The target is a bacterial EIIA 2 protein of the phosphoenolpyruvate-dependent sugar phosphotransferase system, a relay that couples sugar uptake to phosphorylation. The binder is a nanobody, numbered sequentially along its chain. All structures and effects described here are computed predictions for the interface, not measurements.

Target sequence: MLSMMEGVKKMASRKIDGILNERLIDLDLVARNKREAIEGLVDRLYEVGNVTDREDFIKDVFEREKEGVTGIGNHIAIPHGKSDAVKATSIAVGRVKDGIPWESLDREPVRVVILFAVRNADTTNVHLKLLSEVAMALADDDTLKRLLETDDKKEIIHLLSQEMN

Starting nanobody: QVQLVESGGGLVQAGGSLRLSCAASGFTDGIVLMAWYRQAPGKEREWVAAINLVEDSTKYADSVKGRFTISRDNAKNTVYLQMNSLKPEDTAVYYCYVMNRGAYWGQGTQVTVSA

The site centers on a target helix carrying L128, K129, L131, S132, E133, A135, M136 and A139, with acidic D140, D141 and E163 nearby. Beside it lie R64, E67, V69, I72, I78 and H80. The nanobody's CDR1 and CDR2 face the helix, while CDR3 reaches into the neighboring patch. Each design is compared with its parent, the best design up to that point.

## Design 1

A50E, in CDR2, is predicted to weaken binding sharply. The small alanine only grazes target M136 and A139, and with glutamate the model cannot place the nanobody reliably. A larger, charged group probably fits poorly against this nonpolar surface.

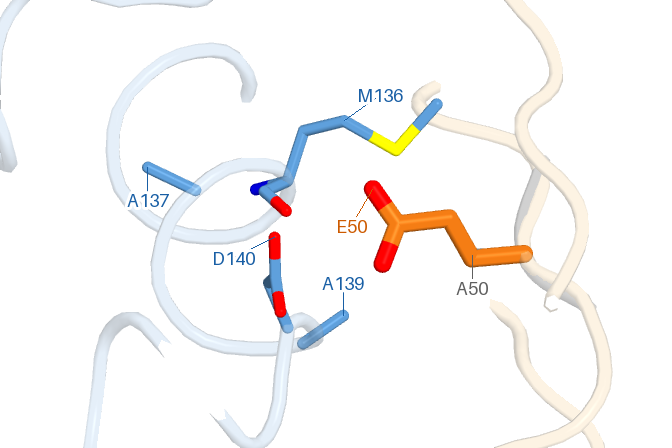
A50E, laid onto the parent's pose near target M136 and A139, with the old side chain gray, the new one orange and target residues blue. Here and below, any dashes link polar atoms that lie close in one sampled model; a bond that most other predictions lack is treated as absent in the text.

## Design 2

With N52Y in CDR2 and A103R in CDR3, the nanobody is far less likely to bind, by the model. In the parent, N52 hydrogen-bonds to target S132 and rests against M136, while A103 touches target I72. No dependable pose emerges for the variant. Either larger side chain could be crowding the interface.

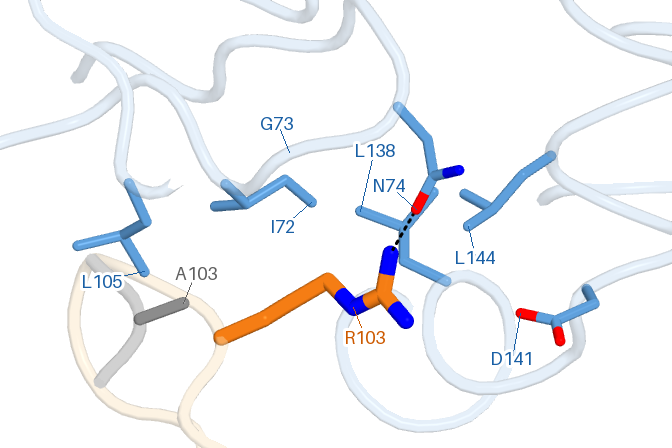
A103R with target I72, L105 and D141.

## Design 3

V32F in CDR1 and S57R in CDR2 bring a large predicted loss of binding. R57 gains a salt bridge and a backbone hydrogen bond with target E163, which serine lacked. But F32 keeps only L131 and S132 of valine's partners, losing L128, and binder L33, N52 and E55 also shed helix contacts. The new salt bridge may be poor compensation for a disturbed fit along the helix.

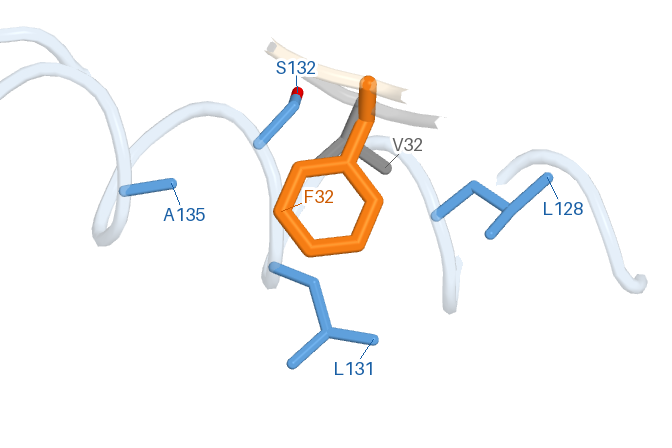
V32F with target L128, L131, S132 and A135.

## Design 4

T58I, in CDR2, is predicted to weaken binding. Both side chains merely brush target M136. Elsewhere, binder K59 loses its salt bridge to D140 and binder M99 leaves I78, so the effect may be indirect.

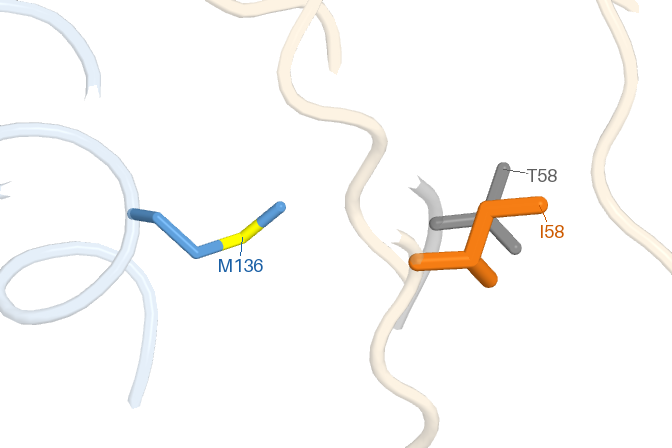
T58I near target M136.

## Design 5

By the model, L33D in CDR1 with Y97D at the base of CDR3 makes binding much less likely. L33 lies on target A135 and M136, and Y97 skims I72; the variant has no trustworthy pose. Both changes put negative charge beside nonpolar residues, where the cost of shedding water probably goes unpaid.

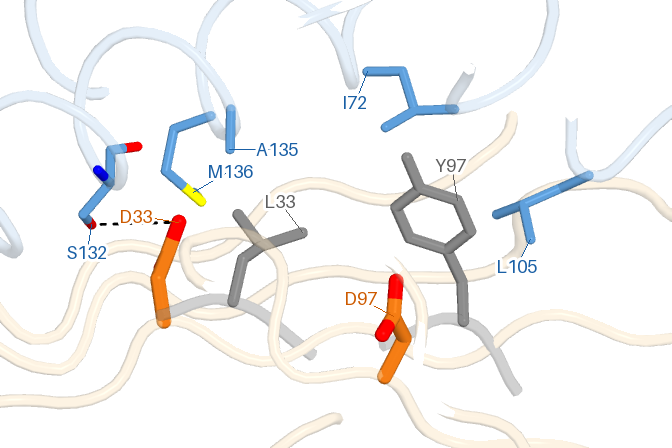
L33D and Y97D with target I72, A135 and M136.

## Design 6

E55S in CDR2 and R101F in CDR3 together weaken predicted binding. Serine makes no lasting contact, giving up glutamate's salt bridge to target K129 and hydrogen bond to N165. F101 trades arginine's hold on the backbone of target R64 for packing against F116, H127 and L131, while keeping H80. The added hydrophobic contact apparently does not cover the polar losses.

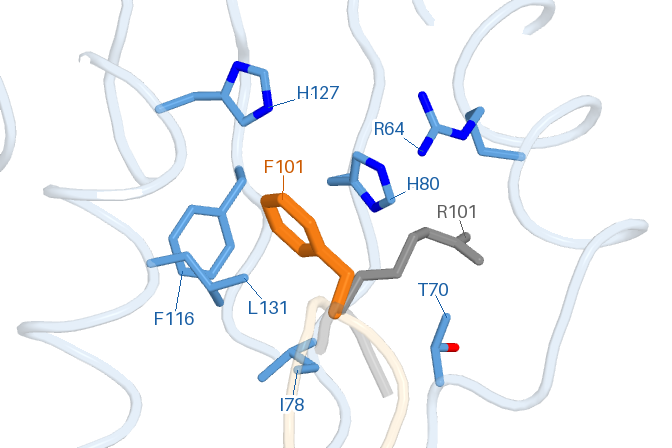
R101F with target R64, H80, F116, H127 and L131.

## Design 7

L53A, in CDR2, is predicted to strengthen binding, and this design becomes the parent. Neither leucine nor alanine keeps steady contact with the target. Binder K59 gains a hydrogen bond to the M136 backbone, and binder W47 and A103 reach D140 and L105, though M99 leaves I78. The loop may settle differently, but no direct contact explains the gain.

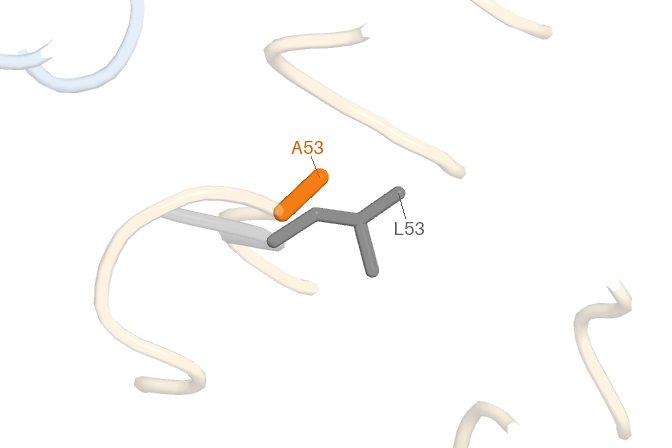
L53A, with no target residue close enough to be drawn.

## Design 8

Adding L33M in CDR1 and G102S in CDR3 makes the nanobody more likely to bind, by the model, and both changes carry forward. Methionine keeps leucine's contacts with target A135 and M136, and binder A50 now packs against M136 too. Where glycine hardly met target V69, serine hydrogen-bonds to its backbone. Flexible packing and a new polar anchor are both plausible contributors.

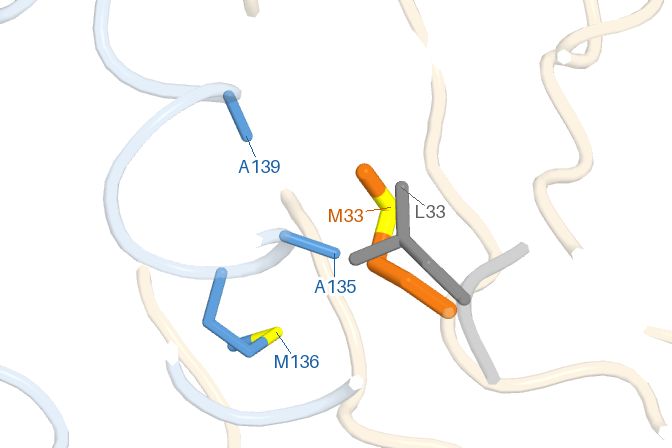
L33M with target A135, M136 and A139.

## Design 9

Three CDR3 changes, M99F, N100D and R101F, are predicted to weaken binding greatly. F99 adds target I78 and F116 to methionine's contact with A135, and the previously marginal position 100 gains a salt bridge to R64. F101 reaches F116, V118, L128 and L131 but abandons arginine's salt bridge to E67. Meanwhile, binder V32 loses L128 and L131, and Y37 loses its hydrogen bond to the A139 backbone. The remodelled loop seems to gain its contacts at the expense of others.

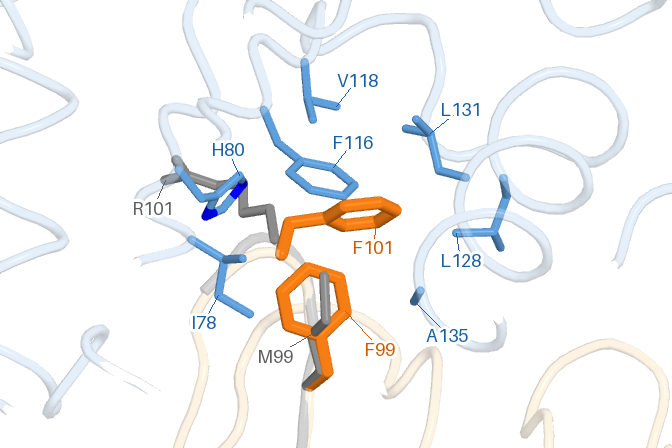
R101F and M99F with target I78, H80, F116 and L131, the old binder laid onto the new pose.

## Design 10

Binding is far less likely, by the model, after M33I in CDR1 with S57I and K59Y in CDR2. The pose becomes too uncertain to read. All three original residues lie near target M136, and K59 also forms a salt bridge with E163. Losing that charge or crowding the helix with branched side chains could each be responsible.

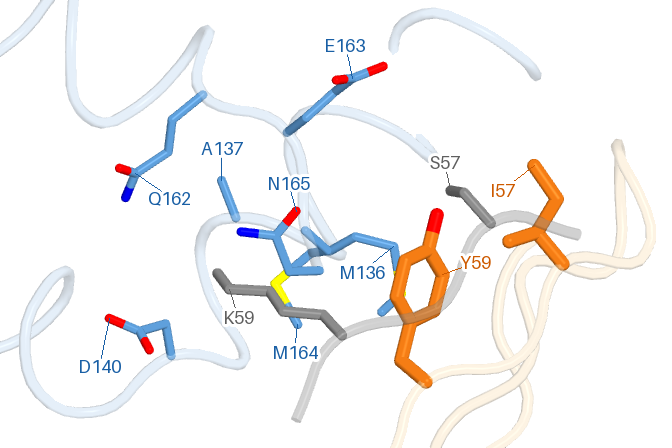
K59Y and S57I with target M136, D140 and E163.

## Design 11

The CDR2 pair E55D and K59F causes a steep drop in predicted binding. D55 holds none of glutamate's contacts here, including the salt bridge to target K129. F59 packs on target M136 and M164, but cannot reproduce lysine's backbone hydrogen bond or its salt bridge to E163. Both charge pairs in CDR2 disappear at once, a likely source of the loss.

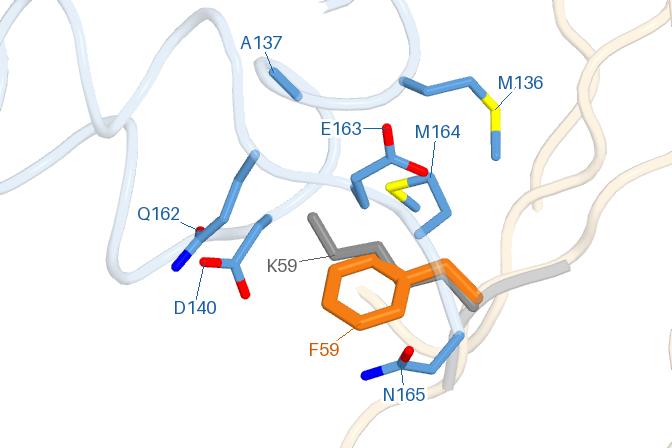
K59F with target M136, D140, E163 and M164.

## Design 12

N52L alone, in CDR2, is predicted to weaken binding severely. Leucine still touches target S132 and M136 but cannot make asparagine's hydrogen bond to S132. Framework Y37 and W47 also lose their hydrogen bonds to A139 and D141. Since the two side chains are similar in size, the polar amide probably helps position the nanobody on the helix.

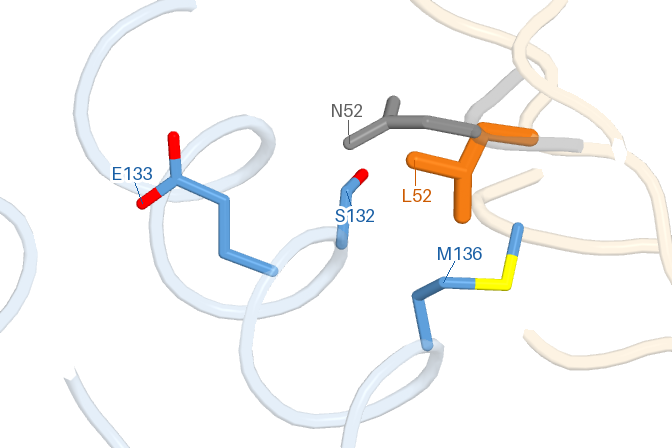
N52L with target S132, E133 and M136.

## Design 13

Combining I51K and V54T in CDR2 with M99G in CDR3 leaves the nanobody much less likely to bind, by the model. Position 51 stays barely in reach of target M136. T54 preserves valine's packing on L128 and S132 and adds a hydrogen bond to S132, while G99 loses methionine's contact with A135. The missing side chain is a plausible cause, though a lysine at 51 could also unsettle the fold.

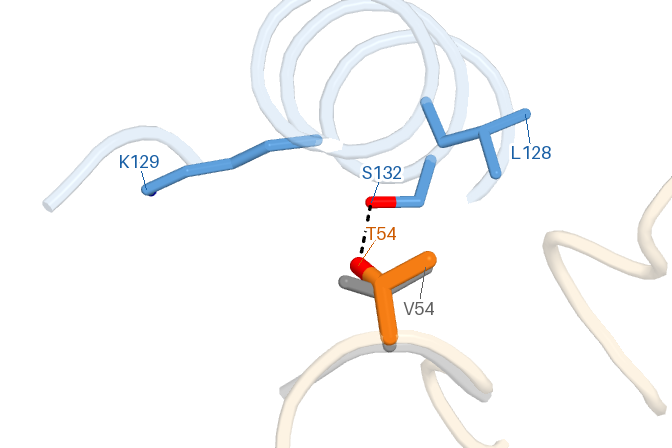
V54T with target L128, K129 and S132.

## Design 14

A103Y, in CDR3, lowers predicted binding strength. Alanine touches only target I72; tyrosine adds V69, G71 and L105, with hydrogen bonds to S104 and the backbone of G71 and L105. However, binder Y37 loses its bond to A139. The local contacts do not explain the decline, although the ring may shift the nanobody.

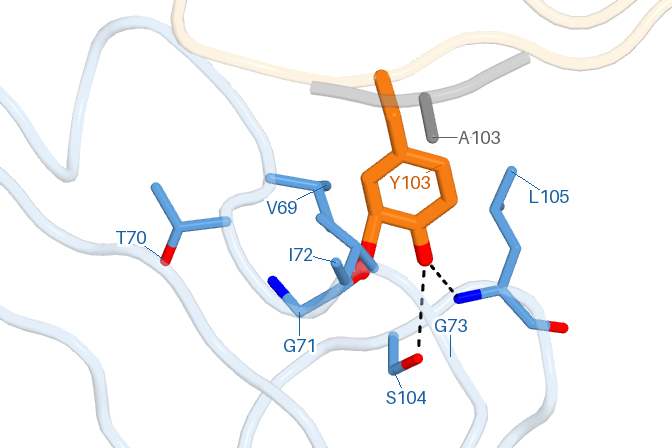
A103Y with target V69, G71, I72, S104 and L105.

## Design 15

G30P in CDR1, E55D in CDR2 and M99Y in CDR3 are together predicted to strengthen binding, giving a new parent. Proline packs against target L128, which glycine only brushed, and may stiffen the loop. Tyrosine adds L131 to methionine's contact with A135. D55 loses the hydrogen bond to N165 but, unlike in design 11, keeps the K129 salt bridge. Better coverage of the helix is a reasonable explanation, with no single change isolated.

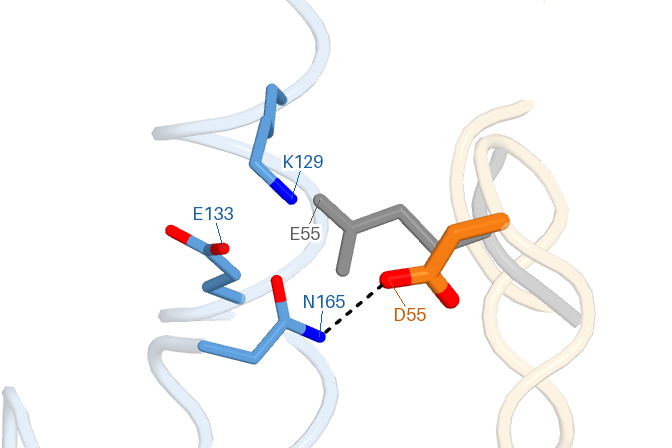
E55D with target K129, E133 and N165.

## Design 16

Y99K with R101F, both in CDR3, makes binding much less likely, by the model. Lysine gives up tyrosine's packing on target L131 and scarcely reaches I78 and A135. F101 contacts R64, H80, K82 and L131 but has no salt bridge to E67. The pair puts charge at a nonpolar spot and removes it where it had a partner, probably a poor exchange.

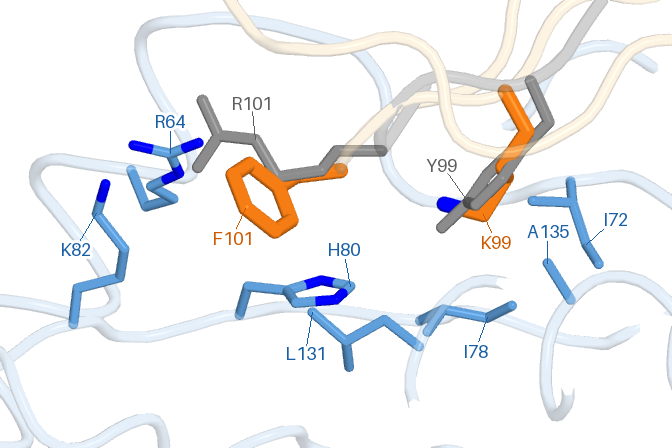
R101F and Y99K with target R64, H80, L131 and A135.

## Design 17

T58M in CDR2, with R101E and A103W in CDR3, is predicted to weaken binding substantially. Position 58 remains marginal near target M136. E101 swaps arginine's pairing with E67 for salt bridges to R64 and K82, and W103 extends beyond I72 to I78 and A135. Binder S102 turns from the V69 backbone to R64. These contacts look favorable and do not account for the loss, though they suggest a rearranged CDR3.

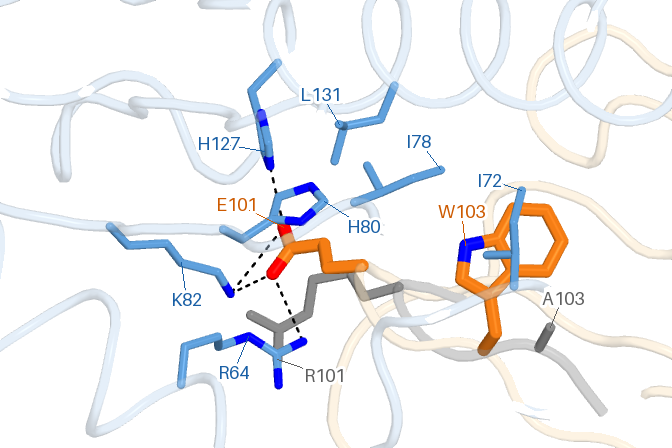
R101E and A103W with target R64, I72, I78 and K82.

## Design 18

With Y99M and R101G in CDR3, the model rates binding as less likely. Methionine keeps target A135 and reaches I72 and I78, but leaves L131. Glycine loses arginine's packing on R64 and H80 and its salt bridge to E67. New salt bridges from binder D29 to R64 and K59 to D140 apparently do not make up the difference.

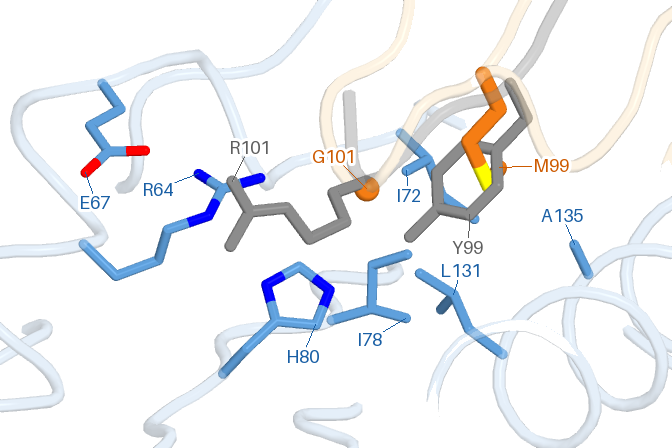
R101G and Y99M with target R64, E67, H80 and L131.

## The resulting nanobody

Design 15 is the best overall, carrying G30P, L33M, L53A, E55D, M99Y and G102S. Its pose is confidently modelled, and it is predicted to bind far more strongly than the starting nanobody.

Its sequence: QVQLVESGGGLVQAGGSLRLSCAASGFTDPIVMMAWYRQAPGKEREWVAAINAVDDSTKYADSVKGRFTISRDNAKNTVYLQMNSLKPEDTAVYYCYVYNRSAYWGQGTQVTVSA

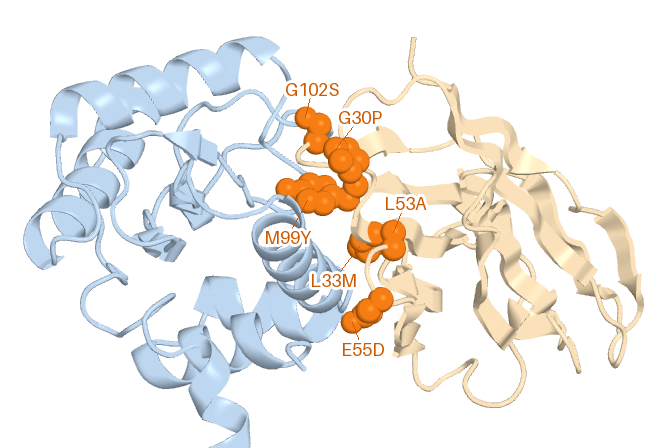
The whole complex, with the target pale blue, the binder pale orange and side chains that differ from the start as orange spheres.

## What the target wants

The predictions favor a close, largely nonpolar fit along the target helix. Binder P30, V32 and V54 cover L128, Y99 covers L131 and A135, M33 and a small A50 meet M136, and framework W47 rests on A139. Away from the contact surface, alanine is preferred to leucine at binder position 53.

Specific polar partners surround that packing: binder N52 for target S132, an acid at 55 for K129, K59 for E163, R101 for E67, and S102 for the V69 backbone. The evidence is most direct for N52. Every design replacing K59 or R101 fares worse, but each also carries other changes.

The predictions argue against leucine at binder position 52, glutamate at 50, isoleucine at 58 and bulk at 103, and, less directly, against charge at 33 or 99. Extra contacts alone are a poor guide: new aromatic packing and salt bridges repeatedly accompany weaker predicted binding, often while existing contacts with the helix slip away.